# Designing a nanobody against a Burkholderia multivorans bacteriophage protein

The target is a bacteriophage protein from Burkholderia multivorans.

Target sequence: MSLTPYMERPLNGGVQKLYRFENGFGASVVQHEFSYGGDTGQWELAVIRFDGDEWYLEYGTDITDDVIGRLDWDEVESLLSQISALQSA

Starting nanobody, numbered sequentially along the chain: QWQLVESGGGLVQAGGSLRLSCTASGFPGPPDYMGWYRQTAGNEREWVAFIDIGGSASYADSVKGRFTISRDNAKNTVYLQMNSLKPEDTAVYYCAAIQDRPLSSRRYWGQGTPVTVSS

Modelled complex:
């Protein structure tokens, strides 16, 4: 699976990567001084939902009802794969 | 009514430079982020660079070291200085603005400015 971000942008002195999948879901993946594990090079992921050019935090999936922190990159990729397999709402 | 207006596109030889501009108007305040995407025929738009209000920037790997994004908040204008241009930089370049809210974000598009880099 090619994991090209929808966008990357600066956030809180660190970085935010956004991913968008064809099922309408995506992910916000962040690393900065305020993110869980960010000061040790780990990632924090939240599920998002897209509606055209808008996107929202989505806490209603079976993947998580909150953010997931302290992830290494392999764990992020596993979660991205799970998000990409969600059924369209 | 909001508006994003790009300028500065054109034809340039490989190794040359161009500077794109994009002015935002009709937004209630400066957008939280301004940046650029580009699109080649038959492909989706790809992000190129983004800059926040404070001047912090991110770049796609394909343009790092060659492109510089900057922002004049007083004019609500973002600039993309493109140096050492290659034929693969040929695309329509779209200005984008992003406004963040606590639980949602929205991206706004310009109309695009074509850039052609000849070999």
């Amino acid at each position: 699976m090619s994991l090209t971000p929808y966008m990357e942008r600066p956030l809180n002195g660190g970085v935010q990567k956004l991913y968008r999948f064809e099922n309408g879901f995506g992910a916000s993946v962040v690393q900065h001084e305020f993110s869980y594990g960010g000061d040790t090079g780990q990632w924090e992921l939240a599920v998002i939902r897209f509606d055209g050019d808008e996107w929202y935090l989505e806490y209603g999936t079976d993947i998580t009802d909150d953010v997931i922190g302290r992830l290494d990159w392999d764990e992020v990729e596993s979660l991205l794969s799970q998000i990409s397999a969600l059924q369209s709402a | 009514q909001w508006q994003l207006v790009e300028s500065g596109g054109g034809l340039v030889q490989a190794g040359g430079s161009l500077r794109l501009s994009c002015t935002a108007s009709g937004f209630p305040g400066p957008p939280d982020y301004m940046g650029w995407y580009r699109q080649t025929a038959g492909n989706e738009r790809e992000w190129v660079a983004f800059i926040d209000i404070g001047g912090s920037a991110s770049y796609a790997d394909s343009v790092k070291g060659r492109f510089t994004i900057s922002r004049d908040n007083a004019k609500n204008t973002v600039y993309l200085q493109m140096n050492s241009l290659k034929p693969e930089d040929t695309a329509v370049y779209y200005c984008a603005a992003i406004q963040d809210r606590p639980l949602s974000s929205r991206r706004y598009w310009g109309q695009g400015t074509p850039v052609t880099v000849s070999s």

Every structure and outcome here is a computer prediction, and none comes from an experiment.

## CDR2 and CDR1

The binder's Ser58, in CDR2, rests against the target's Arg9. What happens with valine in place of Ser58?

Prediction: This variant is a better predicted binder and becomes the incumbent, the design that further edits build on. Val58 touches the target's Glu8, Arg9 and Pro10, so its compact, nonpolar branch probably covers this strand better. Elsewhere, the target's Glu54 gains a hydrogen bond from binder Ser104 and loses contact with binder Arg106.

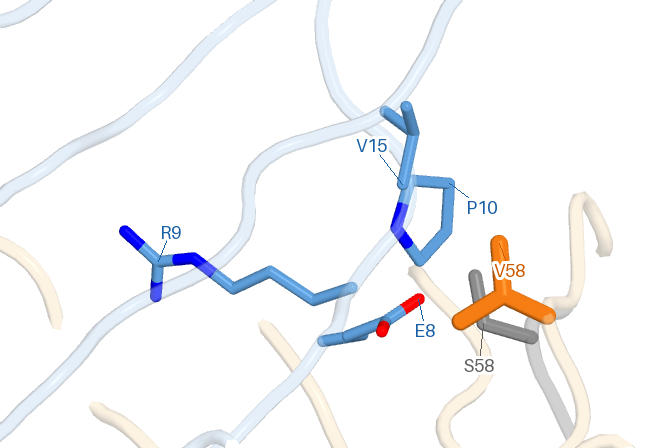
Valine (orange) in place of Ser58 (gray), with target residues Glu8, Arg9, Pro10 and Val15 in blue. Each close-up shows one of several predicted models, with close polar atoms joined by dashes; the text follows the consensus of the predictions, so the two can differ.

Pro28, in the binder's CDR1, has no lasting contact with the target. What does threonine in place of Pro28 do?

Prediction: Predicted binding is about the same, and proline stays. Threonine makes no lasting contact either, which likely explains the indifference.

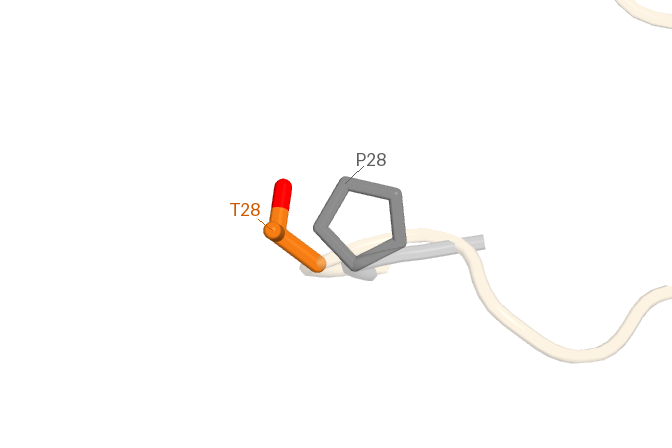
Threonine in place of Pro28, with no target residue near enough to draw.

## CDR3 beside target Arg9 and the Trp55 strand

The binder's Asp100 forms a salt bridge with the target's Arg9. How does serine in place of Asp100 fare?

Prediction: Predicted binding is greatly reduced, so aspartate stays. The variant cannot be placed reliably on the target, plausibly because a neutral hydroxyl cannot replace the charge pairing.

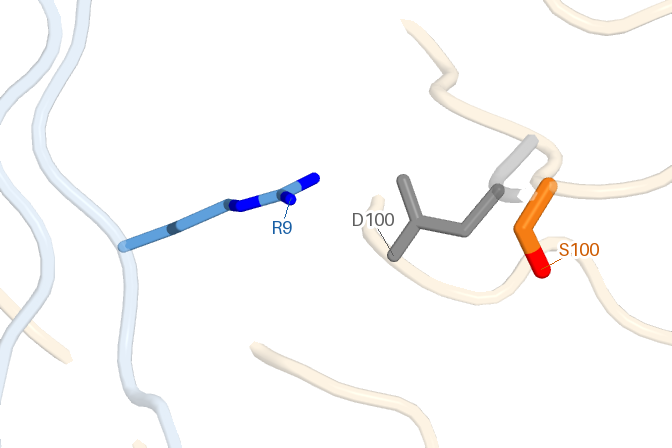
Serine in place of Asp100, overlaid on the incumbent's pose beside target Arg9.

Binder Ser104 hydrogen-bonds to target Glu54. What follows from leucine in place of Ser104?

Prediction: The incumbent stands, with predicted binding essentially unchanged. Leucine lies against the target's Glu54 and Tyr56, and binder Arg106 touches Glu54 again. The added packing may roughly repay the lost hydrogen bond.

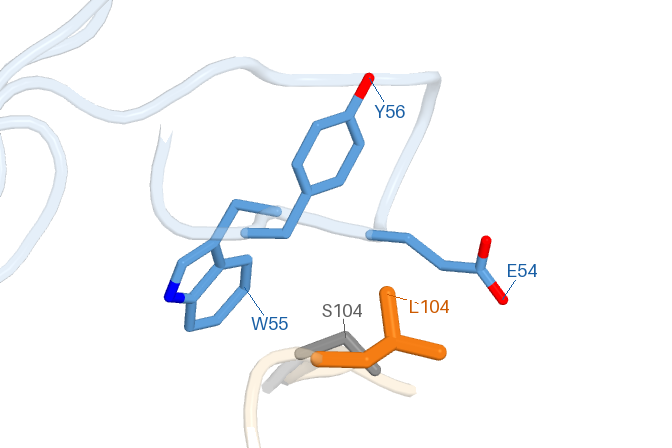
Leucine in place of Ser104, with target Glu54, Trp55 and Tyr56.

The binder's Ser105 sits against the target's Trp55, and their backbones share a hydrogen bond. What about tryptophan in place of Ser105?

Prediction: This is a far poorer predicted binder and is set aside. No dependable arrangement of the complex emerges. Serine may suit the close approach of the two backbones in a way that a large ring does not.

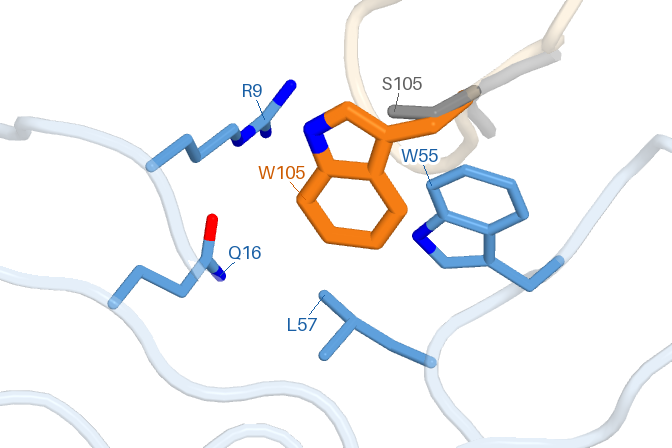
Tryptophan in place of Ser105, with target Arg9, Gln16, Trp55 and Leu57.

Binder Leu103 only grazes the target's Tyr56 and Leu57. How does tryptophan in place of Leu103 compare?

Prediction: Predicted binding stays level, and leucine is kept. Tryptophan merely brushes target Tyr56, suggesting that this position is too peripheral for extra surface to help.

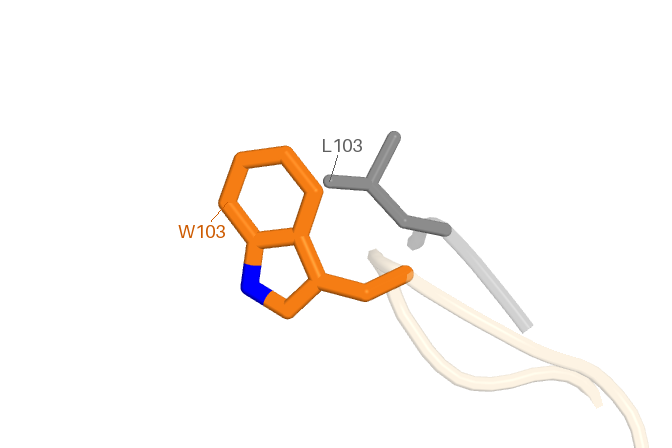
Tryptophan in place of Leu103, with no target residue close enough to show.

## CDR2 along the target's Glu8 to Pro10

The binder's Val58 lies across the target's Glu8, Arg9 and Pro10. What is the effect of arginine in place of Val58?

Prediction: Predicted binding is reduced, and valine remains. Arginine keeps those contacts, reaches target Val15 and forms a salt bridge with target Glu8. Meanwhile, target Glu54 trades its hydrogen bond with binder Ser104 for contact with binder Arg106. The contacts alone do not explain the decline, though confining a long, charged side chain near the target's Arg9 may cost more than the bridge returns.

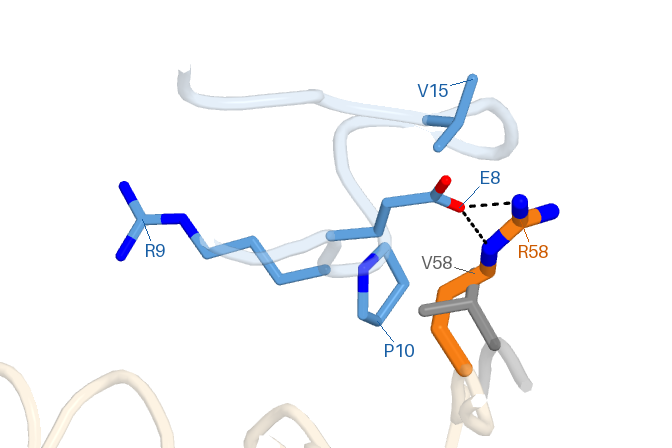
Arginine in place of Val58, with target Glu8, Arg9, Pro10 and Val15.

## CDR3 around the target's Trp55

Binder Ser105 touches target Trp55 and pairs with its backbone. What happens with glycine in place of Ser105?

Prediction: The variant is a much poorer predicted binder and is dropped. Its position on the target is uncertain. Glycine could still form the backbone bond in principle, so lost side-chain packing or a floppier loop may be responsible.

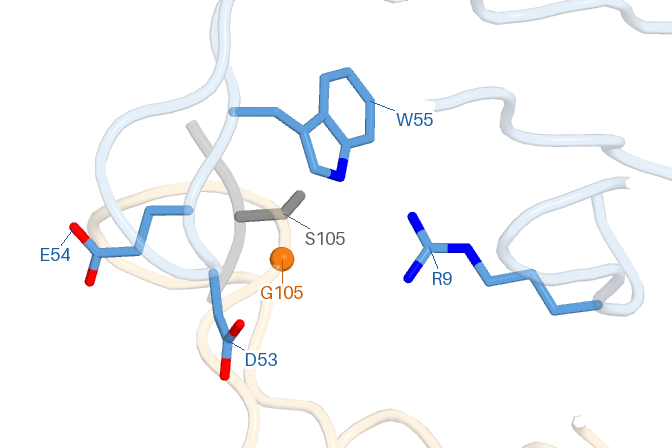
Glycine in place of Ser105, with target Arg9, Asp53, Glu54 and Trp55.

At that same contact with target Trp55, how does the binder fare with tyrosine in place of Ser105?

Prediction: Predicted binding is sharply reduced, and serine stays. Again no trustworthy complex results. Taken with tryptophan and glycine, this suggests that the position needs a side chain, but a small one.

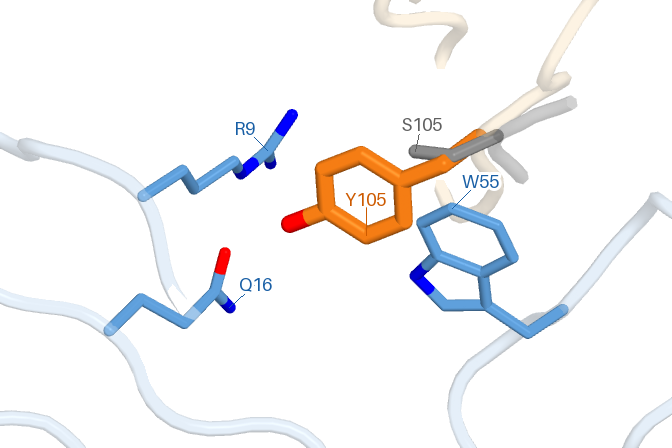
Tyrosine in place of Ser105, with target Arg9, Gln16 and Trp55.

The binder's Asp100 pairs its charge with the target's Arg9. What does glutamine in place of Asp100 do?

Prediction: It gives a far poorer predicted binder, so the incumbent holds. The variant finds no convincing placement. Glutamine and serine can both hydrogen-bond, but both are neutral, which points to the negative charge as the likely requirement.

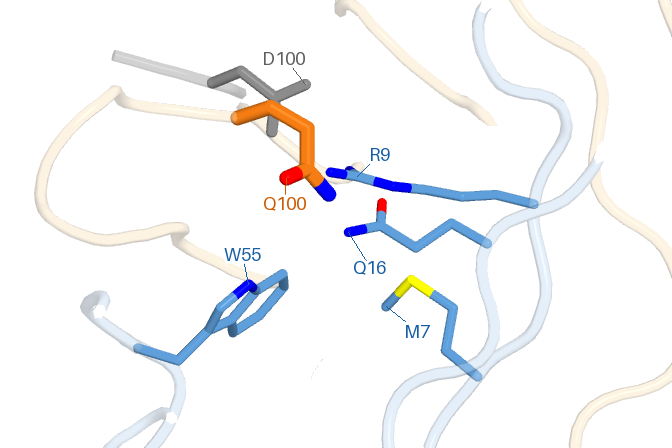
Glutamine in place of Asp100, overlaid on the incumbent's pose with target Met7, Arg9, Gln16 and Trp55.

Binder Ile98 nestles against the target's Met7 and Trp55. How does valine in place of Ile98 compare?

Prediction: Predicted binding is improved, and the new incumbent carries Val58 and Val98. Valine touches the same target residues, so the contacts leave the gain unexplained. Being one carbon smaller, it may fit more comfortably.

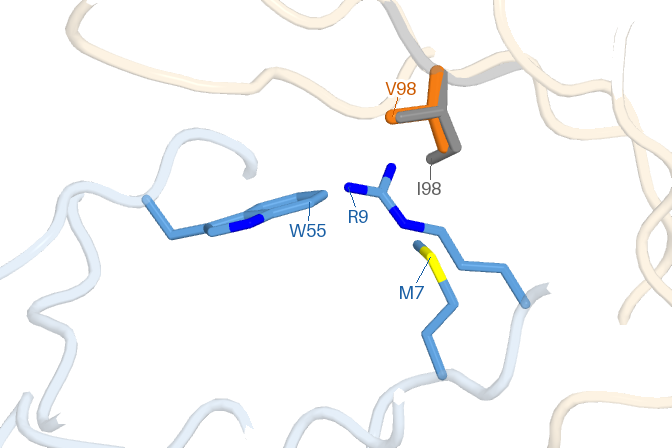
Valine in place of Ile98, with target Met7, Arg9 and Trp55.

With Val98 now in the binder, its Ser105 still lies against target Trp55, backbone bonded to backbone. What comes of tyrosine in place of Ser105 in this setting?

Prediction: Predicted binding is again greatly reduced, and the edit is discarded. The complex has no reliable arrangement, so trimming binder position 98 apparently does nothing to accommodate a ring here.

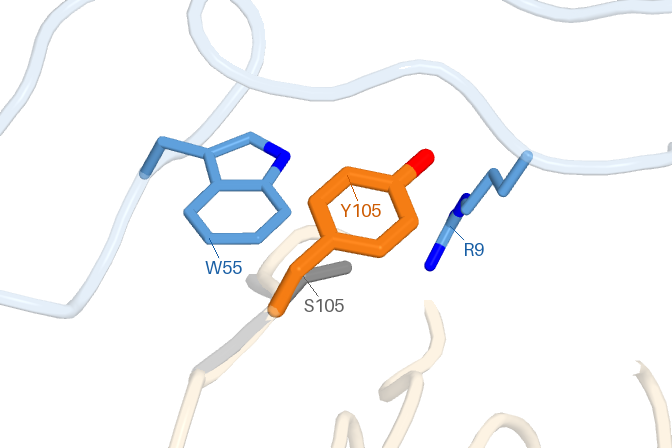
Tyrosine in place of Ser105 in the Val98 design, with target Arg9 and Trp55.

The binder's Arg107 touches the target's Tyr6, Met7, Asp53 and Trp55. It hydrogen-bonds to Tyr6, makes a salt bridge and a backbone hydrogen bond with Asp53, and lies near the target's like-charged Arg20. What happens with leucine in place of Arg107?

Prediction: This is a better predicted binder, and Leu107 joins both valines in the incumbent. Leucine keeps the backbone bond and the packing against target Asp53 and Trp55, while giving up the other interactions. Nonpolar packing without repulsion from target Arg20 probably outweighs those losses.

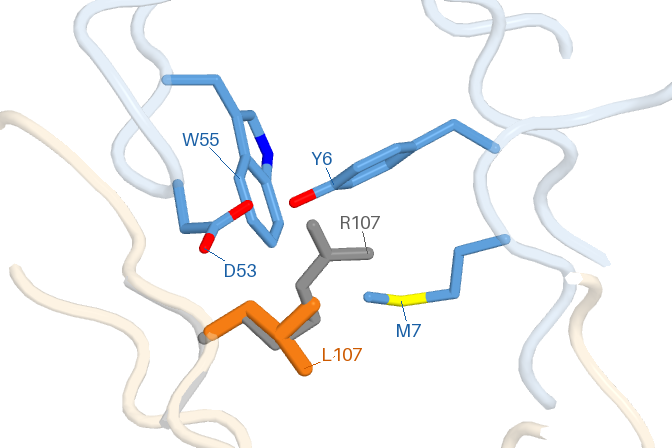
Leucine in place of Arg107, with target Tyr6, Met7, Asp53 and Trp55.

In this incumbent, binder Ser105 retains its packing and backbone bond with target Trp55. What about valine in place of Ser105?

Prediction: Predicted binding is reduced, though less severely than with the other edits here, and serine stays. Valine preserves both interactions, but binder Asp52 loses touch with target Pro10, as does binder Val98 with target Trp55. The branched side chain may nudge the binder out of its best seating.

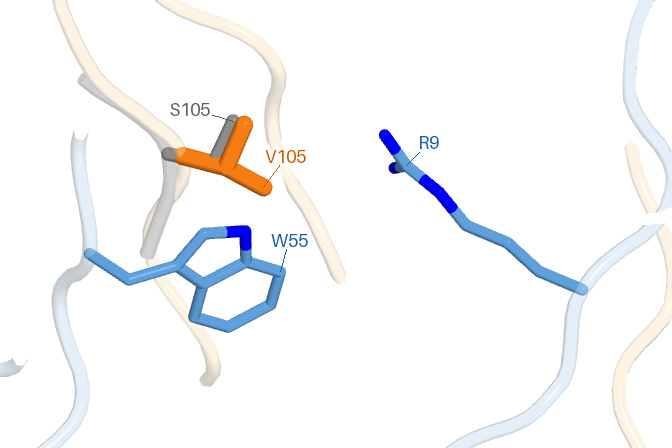
Valine in place of Ser105, with target Arg9 and Trp55.

Binder Leu107 leans on the target's Asp53 and Trp55 and bonds to the backbone of Asp53. How does glycine in place of Leu107 fare?

Prediction: The result is a poorer predicted binder, so leucine is retained. The backbone bond survives, but the packing disappears. Since glycine is also uncharged, leucine's nonpolar surface probably contributes in its own right.

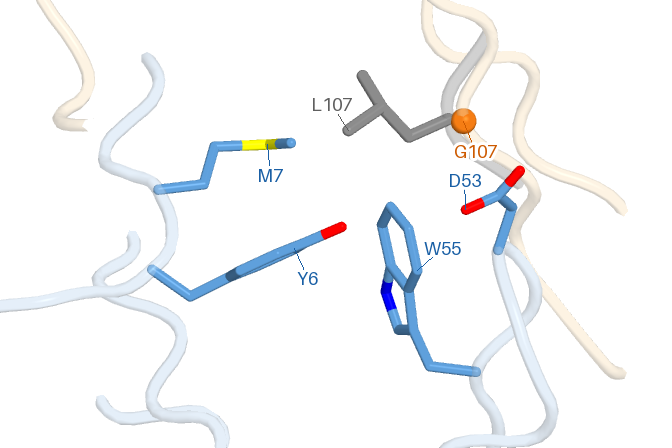
Glycine in place of Leu107, with target Tyr6, Met7, Asp53 and Trp55.

## CDR1 against the target's Arg9 and Pro10

The binder's Tyr33 lies against the target's Arg9 and Pro10 and hydrogen-bonds to the backbone of Pro10. What does glycine in place of Tyr33 do?

Prediction: Predicted binding is reduced, and tyrosine stays. Glycine makes no persistent target contact. Binder Phe50 now reaches target Glu8, and binder Val98 reaches target Arg9, but these gains apparently cannot replace the ring and its hydroxyl.

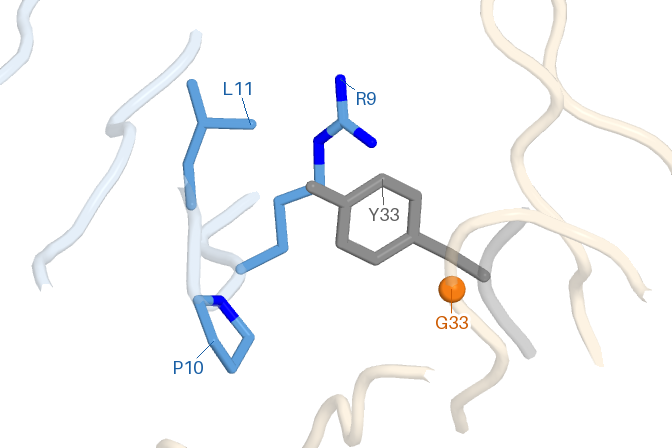
Glycine in place of Tyr33, with target Arg9, Pro10 and Leu11.

## The whole interface

The best design has valine in place of Ser58, valine in place of Ile98 and leucine in place of Arg107. It is a far better predicted binder than the starting nanobody, and its interface is modelled with confidence.

Final sequence: QWQLVESGGGLVQAGGSLRLSCTASGFPGPPDYMGWYRQTAGNEREWVAFIDIGGSAVYADSVKGRFTISRDNAKNTVYLQMNSLKPEDTAVYYCAAVQDRPLSSRLYWGQGTPVTVSS

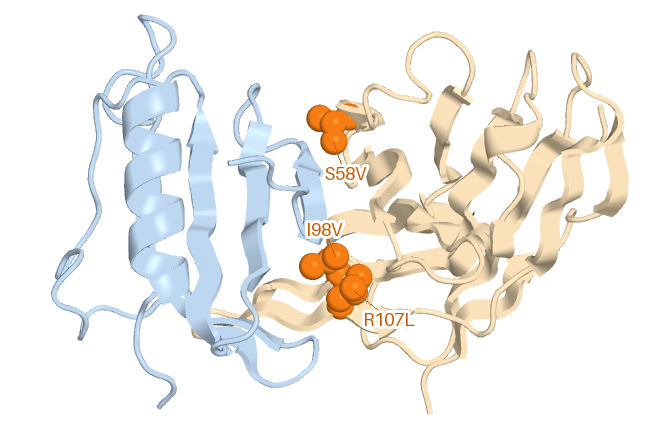
The final complex, with the target pale blue, the binder pale orange and the side chains that differ from the start as orange spheres.

The predictions favor a binder that covers two stretches of the target. Along target Pro5 to Pro10, they favor tyrosine at binder position 33, compact nonpolar valine at 58, and negatively charged aspartate at 100 facing target Arg9. The binder's Tyr37, Trp47, Phe50, Asp52 and Ser56 also meet this stretch, although no variant tests them.

Along target Asp53 to Trp55, they favor backbone hydrogen bonds from binder positions 105 and 107, with a small serine at 105 and a nonpolar leucine at 107. Valine at binder position 98 spans both stretches by touching target Met7 and Trp55. The binder's Ser104 and Trp109 add hydrogen bonds, though leucine serves about as well at 104.

The predictions argue most strongly against a neutral residue at binder position 100 and against glycine or an aromatic ring at 105. They also disfavor valine at 105, arginine at 58, and glycine at 33 or 107.